Biochemist: The target is a PepSY domain-containing protein from Lentisphaerota: MDQKGIPSDIVRKLMSEYAKCHLSEVDIRPERPSNCNTYLPTLEPCWYVYVPWGDGKIALRSSRVIIMSKATGKILYEGGAGDEG

The starting antibody Fv is: VH: EVQLQESGPSLVKPSQTLSLTCSVTGDSITPAIWSWIRKFPGNKLEYMGYITFLGSATYHPSLKSRISITRDTSKNQHYLQLSSVTTEDTATYYCANYNLDYWGEGTLVTVSA VL: DIVLTQSPATLSVTPGDSVSLSCRASQSVGTNLHWYQQKSHESPRLLIKYADELESGIPSRFSGSGSGTDFTLSINSVETEDFGMYFCQQGYKLPKTFGGGTKLEIK

A model of the two together, with the target as the first chain:
Amino acid sequence: MDQKGIPSDIVRKLMSEYAKCHLSEVDIRPERPSNCNTYLPTLEPCWYVYVPWGDGKIALRSSRVIIMSKATGKILYEGGAGDEG
Amino acid sequence: EVQLQESGPSLVKPSQTLSLTCSVTGDSITPAIWSWIRKFPGNKLEYMGYITFLGSATYHPSLKSRISITRDTSKNQHYLQLSSVTTEDTATYYCANYNLDYWGEGTLVTVSA
Amino acid sequence: DIVLTQSPATLSVTPGDSVSLSCRASQSVGTNLHWYQQKSHESPRLLIKYADELESGIPSRFSGSGSGTDFTLSINSVETEDFGMYFCQQGYKLPKTFGGGTKLEIK
Repeated sequence: MDQKGIPSDIVRKLMSEYAKCHLSEVDIRPERPSNCNTYLPTLEPCWYVYVPWGDGKIALRSSRVIIMSKATGKILYEGGAGDEG
Repeated sequence: EVQLQESGPSLVKPSQTLSLTCSVTGDSITPAIWSWIRKFPGNKLEYMGYITFLGSATYHPSLKSRISITRDTSKNQHYLQLSSVTTEDTATYYCANYNLDYWGEGTLVTVSA
Repeated sequence: DIVLTQSPATLSVTPGDSVSLSCRASQSVGTNLHWYQQKSHESPRLLIKYADELESGIPSRFSGSGSGTDFTLSINSVETEDFGMYFCQQGYKLPKTFGGGTKLEIK
């Protein structure tokens, strides 16, 4: 009842595989966080999934976010969340 | 719009492998989660399983030993294989998205000697 | 598996009648219960999602209610195009399961 569309447990496994990170490193938000400043051309409900960059670079950068449609599972955005400052 | 179409043999002999293709077409092709469902004579619907765009599949526990769902992203297709079929596998087979709001037209597969 | 029991199995009505179809789950599914219509030689068509949300393009004479284990699909003033099979489906727990269906037929 709090999981419309693709359930968060499926999303966690899928994003762990996609981002090649541990399940424990996948941070799933059911709504757009206030500091997530990415543009989406659609208003459909989405999962906001935060994962490590995984590229070995240690630098100040925005969080990595993957935005996924709750209805379709389509990745609508992946990249920086625009939250570094 | 997204269109789904099942294809494959309509007649399969017992003990053989049932093989079906779901072809996805339309203006917007989504990297989505794809389901297979079947409807038996007598109107019983069974969810068979799904595959993600990464190729990971999850199956109904009762089918786990006989089912394989795979995909070919270059062709926008996903596939169902069900091995060791019996007449009890006679059904109309559908592909659909994960949330089951888009369905293919369905294809009847009869398992008969 | 979560078992969905639909009743009645067959419902014979005259166009213009109002009807209710029942779906009972063997354990709570919250509101993760959906209703489909399937006419002869057609694919299932989503009518109601999440117990009470009318799908876009579905006539407002269809409505849904319930939560937990008991759910109802209501059709206010049945039209000739409404005859066919109706299925409920839960998405709360894998595997997704369907009810056995209710056949809505002309009296």

Structural biologist: Every structure and effect here is computed, with the predicted interface judged in place of any measurement.

Biochemist: Numbering runs sequentially along each chain, with H: and L: for the antibody's heavy and light chains and no prefix for the target. The first mutant is H:L54V, in CDR-H2, where leucine rests against L14, E17 and Y18. Is it a weaker or stronger partner?

Structural biologist: Apparently neither, by prediction, so leucine stays. Valine reaches the same helical residues, suggesting that a shorter hydrophobic side chain can cover this patch.

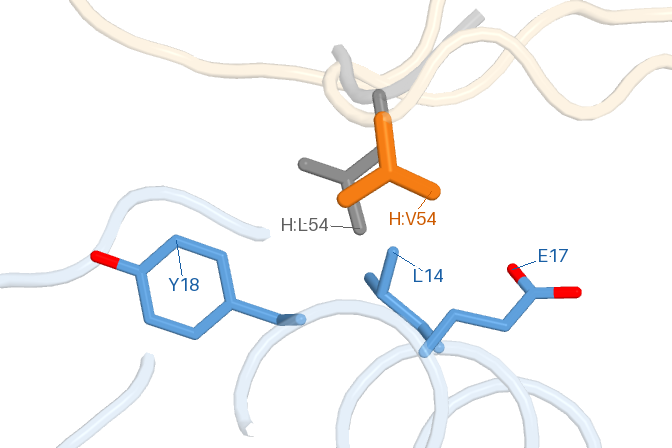
H:L54V beside L14, E17 and Y18, with the old side chain gray, the new one orange and target residues blue. Here and below, any dashes link polar atoms that lie close in one sampled model; the text follows the consensus of the predictions, so the two can differ.

Biochemist: In CDR-L2, H:L54's distant neighbor L:Y50 lies against K4 and hydrogen-bonds to the G5 backbone. Describe the predicted consequence of L:Y50T.

Structural biologist: Decline. The complex can no longer be modelled with confidence, so there are no contacts to read. Threonine has a hydroxyl too, but probably lacks tyrosine's reach and broad surface.

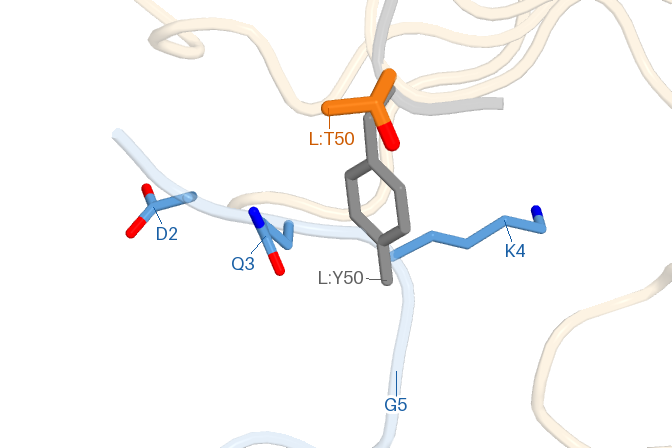
L:Y50T with target residues D2, Q3, K4 and G5.

Biochemist: H:T52, in CDR-H2, touches L14. What's the binding verdict on H:T52D?

Structural biologist: Unfavorable: weaker predicted binding. No reliable arrangement emerges for the complex. A carboxylate is costly to strip of water, so it plausibly makes a poor neighbor for leucine.

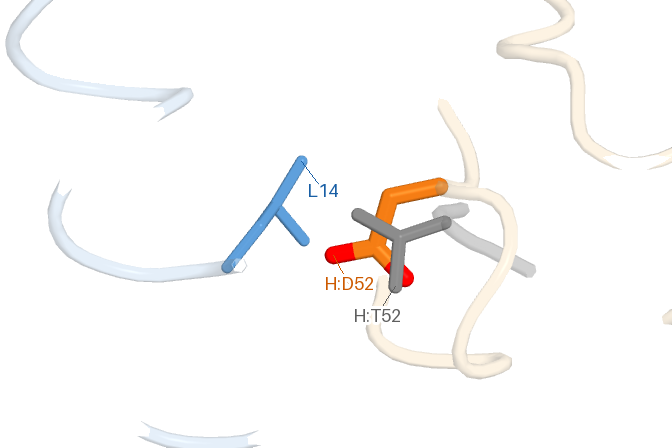
H:T52D with target residue L14.

Biochemist: H:Y98, in CDR-H3, sits against I6, P7 and I10. Would you keep H:Y98F or drop it?

Structural biologist: Either way; predicted binding doesn't shift, and tyrosine stays. Phenylalanine meets the same residues, while the L:T31 backbone picks up a hydrogen bond to D2. The ring seems to matter more than its hydroxyl on this nonpolar surface.

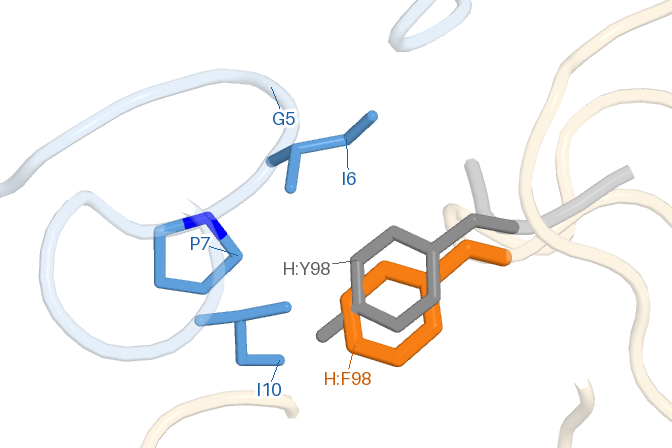
H:Y98F with target residues G5, I6, P7 and I10.

Biochemist: L:T31, in CDR-L1, has no consistent contact in the running best. Does L:T31W make a weaker or stronger partner?

Structural biologist: Neither, the prediction suggests, so it isn't carried forward. Tryptophan does reach D2, but a large ring against an acidic residue at the chain's end may have little to gain.

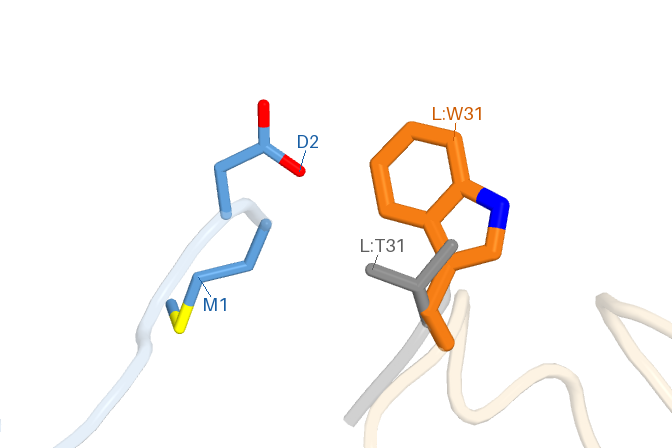
L:T31W with target residues M1 and D2.

Biochemist: H:F53, in CDR-H2, nestles against L14, Y18 and I75. A verdict on the predicted effect of H:F53M?

Structural biologist: Decline. The model gives no trustworthy placement for this mutant. Methionine is hydrophobic but flexible, and I suspect it cannot stand in for a flat, rigid ring.

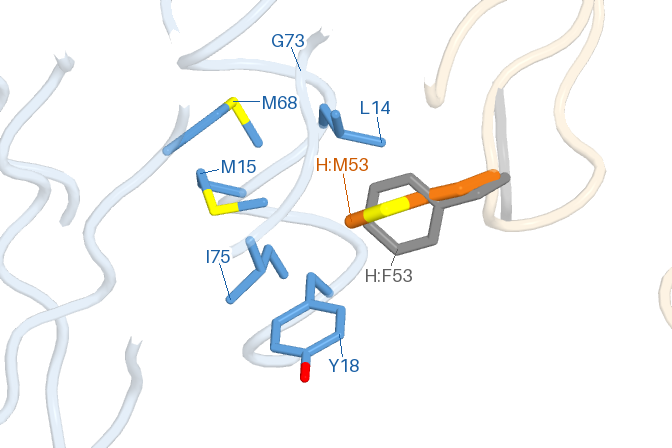
H:F53M with target residues L14, M15, Y18, M68, G73 and I75.

Biochemist: H:N99, in CDR-H3, hydrogen-bonds to the A71 backbone. What's the verdict on H:N99L?

Structural biologist: Favorable: much stronger predicted binding, and this becomes the running best. Leucine gives up the hydrogen bond and settles against G5 and A71. Covering these small loop residues with a nonpolar side chain probably pays more than a polar bond that water could also supply.

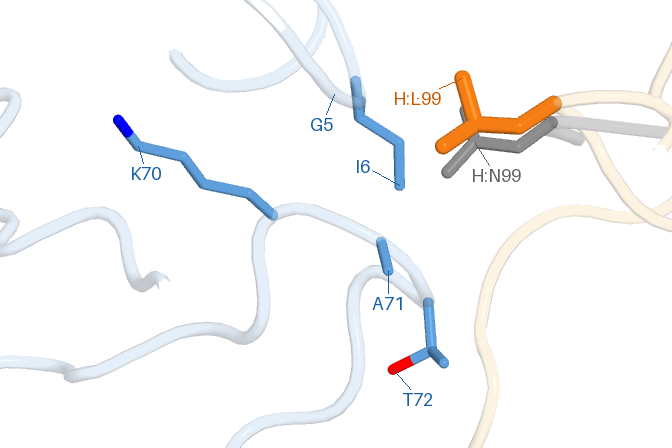
H:N99L with target residues G5, I6, K70, A71 and T72.

Biochemist: With H:L99 in place, H:L54 still touches L14, E17 and Y18. Keep or drop H:L54V on this background?

Structural biologist: Either way; modelled binding is about the same, so the running best keeps leucine. Valine holds those contacts, and neighboring H:F53 now reaches M68, with no evident benefit.

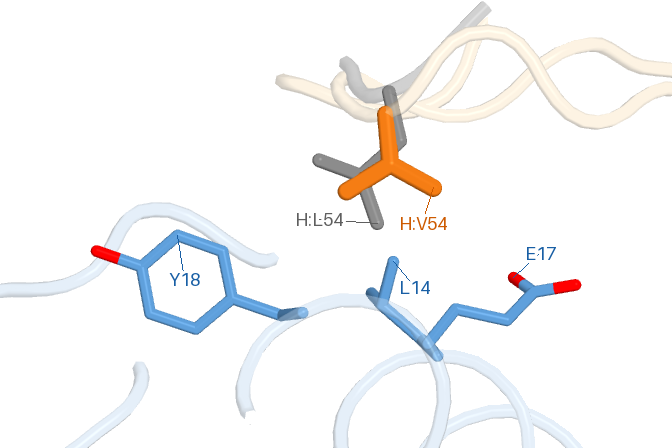
H:L54V with target residues L14, E17 and Y18.

Biochemist: H:I29, in CDR-H1, makes no lasting contact with the target. Is H:I29R a weaker or stronger partner?

Structural biologist: Stronger, it appears from the prediction, and it joins H:N99L in the running best. Arginine only grazes T72 and K74, while H:L99 gains contact with I6. Such light contact hardly explains the gain, and arginine has no charge attraction to lysine. The change may act indirectly, through how the loop sits.

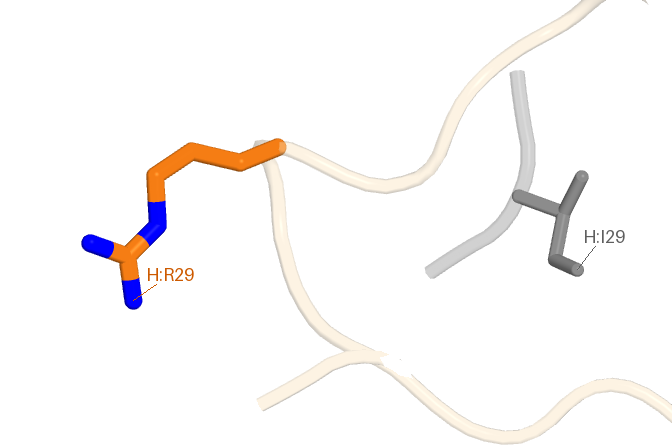
H:I29R, with the old binder laid onto the new pose and no target residue near enough to draw.

Biochemist: Now the background has both H:R29 and H:L99, and H:L54 again lies against L14, E17 and Y18. The predicted consequence of H:L54V here?

Structural biologist: Improvement. Valine enters the running best. It keeps the same partners, and H:F53 adds M68. But that also happened when this change made no difference, so the contacts don't explain the result. Any advantage of valine seems to depend on the background.

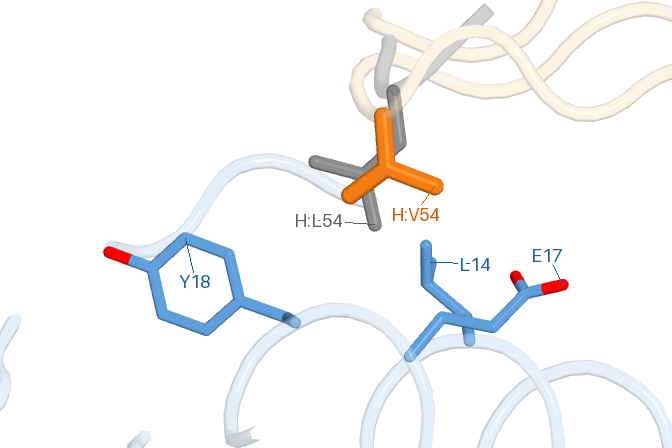
H:L54V alongside L14, E17 and Y18 of the target.

Biochemist: L:K96, in CDR-L3, has no regular partner on the target. What's the verdict on L:K96Y?

Structural biologist: Unfavorable: binding is predicted to weaken, so lysine stays. Tyrosine just brushes P7, and L:T31 gains a hydrogen bond to D2. Neither accounts for the loss, though the ring could be disturbing nearby antibody loops.

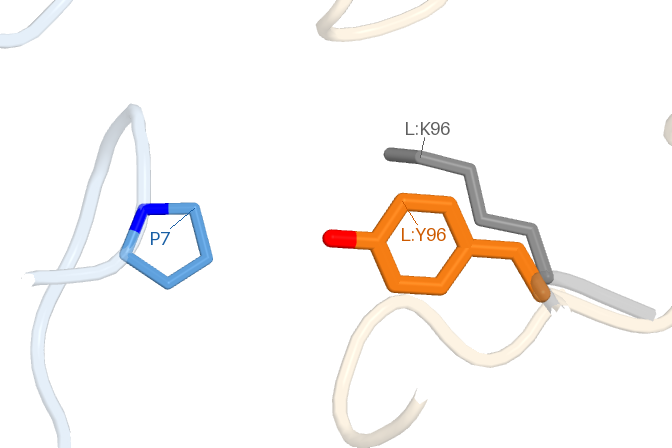
L:K96Y with target residue P7.

Biochemist: Back to L:Y50, with its K4 contact and its hydrogen bond to the G5 backbone. Keep or drop L:Y50A?

Structural biologist: Drop it; predicted binding suffers badly. Alanine still touches K4, but the bond to G5 is gone. Taken with threonine, this suggests the site needs a long side chain that can both lie along the lysine and reach the backbone.

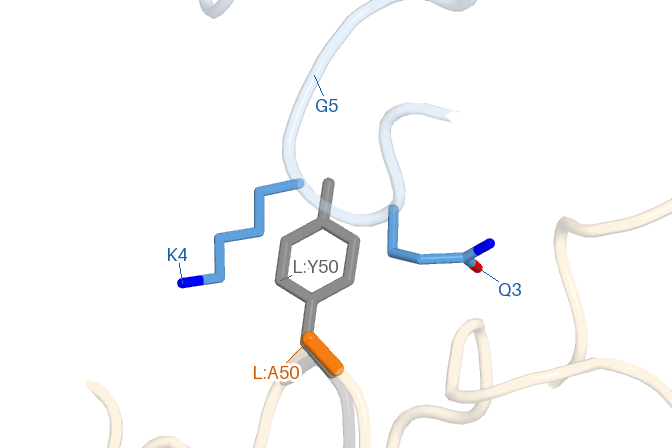
L:Y50A with target residues Q3, K4 and G5.

Biochemist: H:R29 lightly touches T72 and K74. Is H:R29G a weaker or stronger partner?

Structural biologist: Weaker, as modelled, so arginine stays. Glycine keeps only a faint contact with T72. The backbone of adjacent H:T30 loses a hydrogen bond to K74, although L:T31 gains one to D2. Glycine may loosen CDR-H1, which fits the idea that this position helps set the loop's shape.

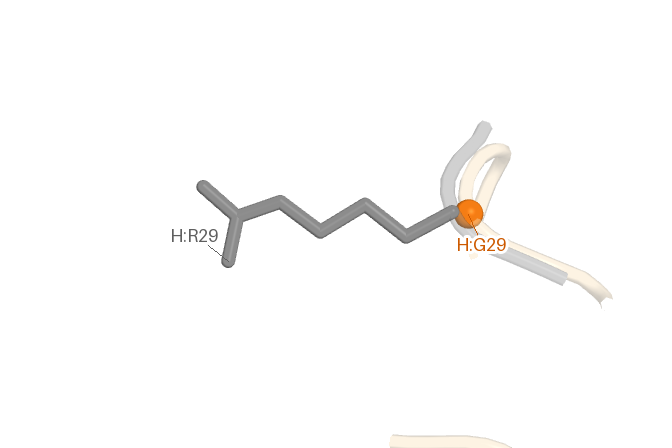
H:R29G, with no target residue close enough to be drawn.

Biochemist: H:F53 now contacts L14, Y18, M68 and I75. A verdict on the predicted effect of H:F53L?

Structural biologist: Decline, and a steep one. Leucine retains L14 and Y18 but misses M68 and I75. CDR-H1 also lets go of K74, losing the H:T30 backbone hydrogen bond and the H:A32 contact. Since methionine fares poorly too, hydrophobicity alone seems insufficient. The ring probably spans the gap from the helix to the residues beyond it.

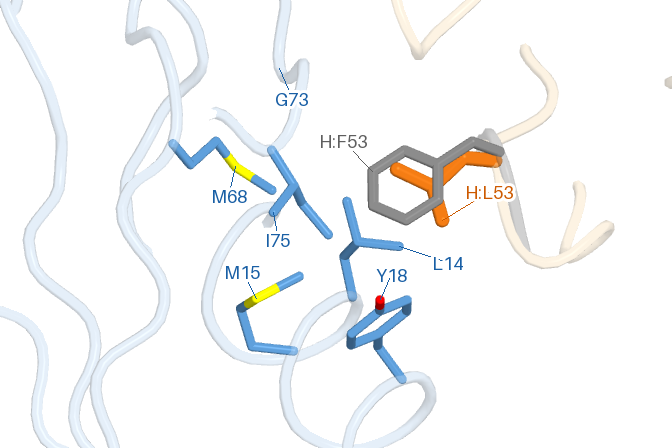
H:F53L with target residues L14, M15, Y18, M68, G73 and I75.

Biochemist: H:L99 rests on G5 and A71. What's the verdict on H:L99D?

Structural biologist: Unfavorable: far weaker predicted binding. Aspartate touches G5 but loses A71, and likely puts a charge where nothing compensates for it. Leucine outdoes both asparagine and aspartate, despite their similar shapes, which points to a preference for nonpolar chemistry.

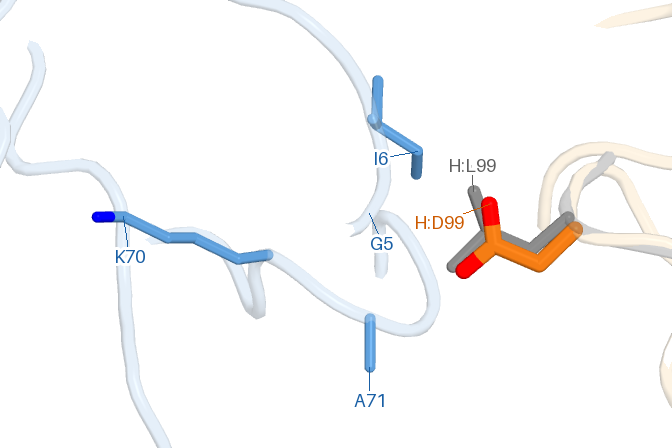
H:L99D with target residues G5, I6, K70 and A71.

Biochemist: In the running best, H:Y98 lies against P7 and I10. Would you keep or drop H:Y98Q?

Structural biologist: Drop it; binding is expected to suffer. Glutamine holds I10 but loses P7, and new hydrogen bonds from H:T58 to K13 and from L:T31 to D2 don't make up the difference. Aromatic rings stack well against proline, which may be why phenylalanine is tolerated and glutamine is not.

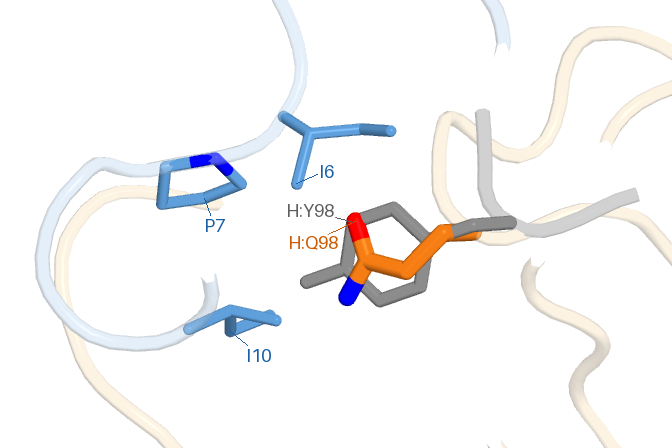
H:Y98Q with target residues I6, P7 and I10.

Biochemist: H:S56, in CDR-H2, hydrogen-bonds to E17. Is H:S56D a weaker or stronger partner?

Structural biologist: Much weaker, by prediction. Aspartate still touches E17, but the hydrogen bond gives way to a close pairing of negative charges, and repulsion is the likely cause. H:T30 also loses its backbone bond to K74, while L:T31 gains a bond to D2.

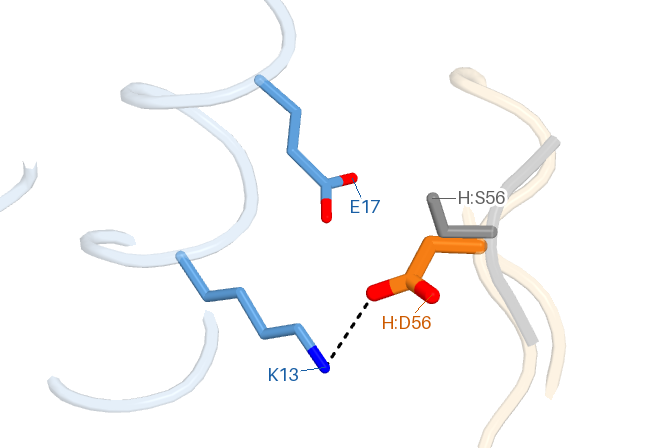
H:S56D with target residues K13 and E17.

Biochemist: Which design comes out best overall?

Structural biologist: The one carrying H:I29R, H:L54V and H:N99L, with the light chain unchanged. Its interface is modelled with confidence, and it is predicted to bind far better than the start, with H:N99L the largest step. Its sequence is: VH: EVQLQESGPSLVKPSQTLSLTCSVTGDSRTPAIWSWIRKFPGNKLEYMGYITFVGSATYHPSLKSRISITRDTSKNQHYLQLSSVTTEDTATYYCANYLLDYWGEGTLVTVSA VL: DIVLTQSPATLSVTPGDSVSLSCRASQSVGTNLHWYQQKSHESPRLLIKYADELESGIPSRFSGSGSGTDFTLSINSVETEDFGMYFCQQGYKLPKTFGGGTKLEIK

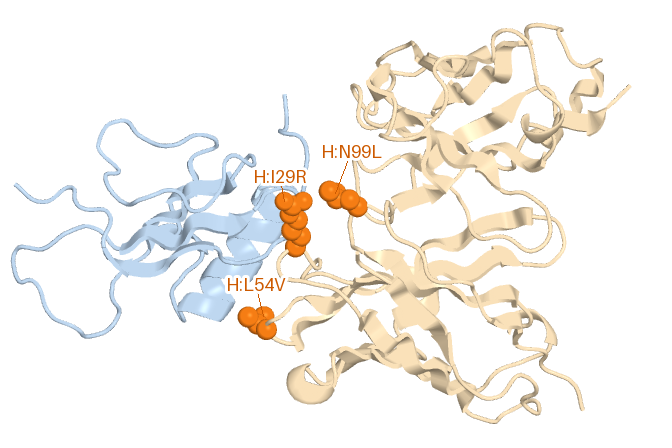
The whole final complex, with the target pale blue, the binder pale orange and the side chains that differ from the start as orange spheres.

Biochemist: So what does this target want from a binder?

Structural biologist: The predictions favor a mostly nonpolar center with polar contacts around it. That means an aromatic ring at H:53 to span L14, Y18, M68 and I75, another at H:98 against P7 and I10, and leucine at H:99 over G5 and A71. H:I33 and H:Y50 also cover I6 and I10, though neither is varied here. Along the helix, they favor neutral threonine at H:52 and a compact hydrophobic residue at H:54, where valine has an edge in only one background.

Around that center, they favor serine at H:56 for its hydrogen bond to E17, and tyrosine at L:50 for K4 and the G5 backbone, beside the salt bridge from L:E53 to K4. CDR-H1 holds T72 and K74 largely through its backbone, and arginine is preferred at H:29, perhaps indirectly.

They disfavor aspartate at H:52, H:56 and H:99, glycine at H:29, and replacing the rings at H:53, H:98 or L:50 with nonaromatic side chains. Extra bulk at the margins brings no predicted gain at L:31 and a loss at L:96, so a new contact alone is little reason to keep a change.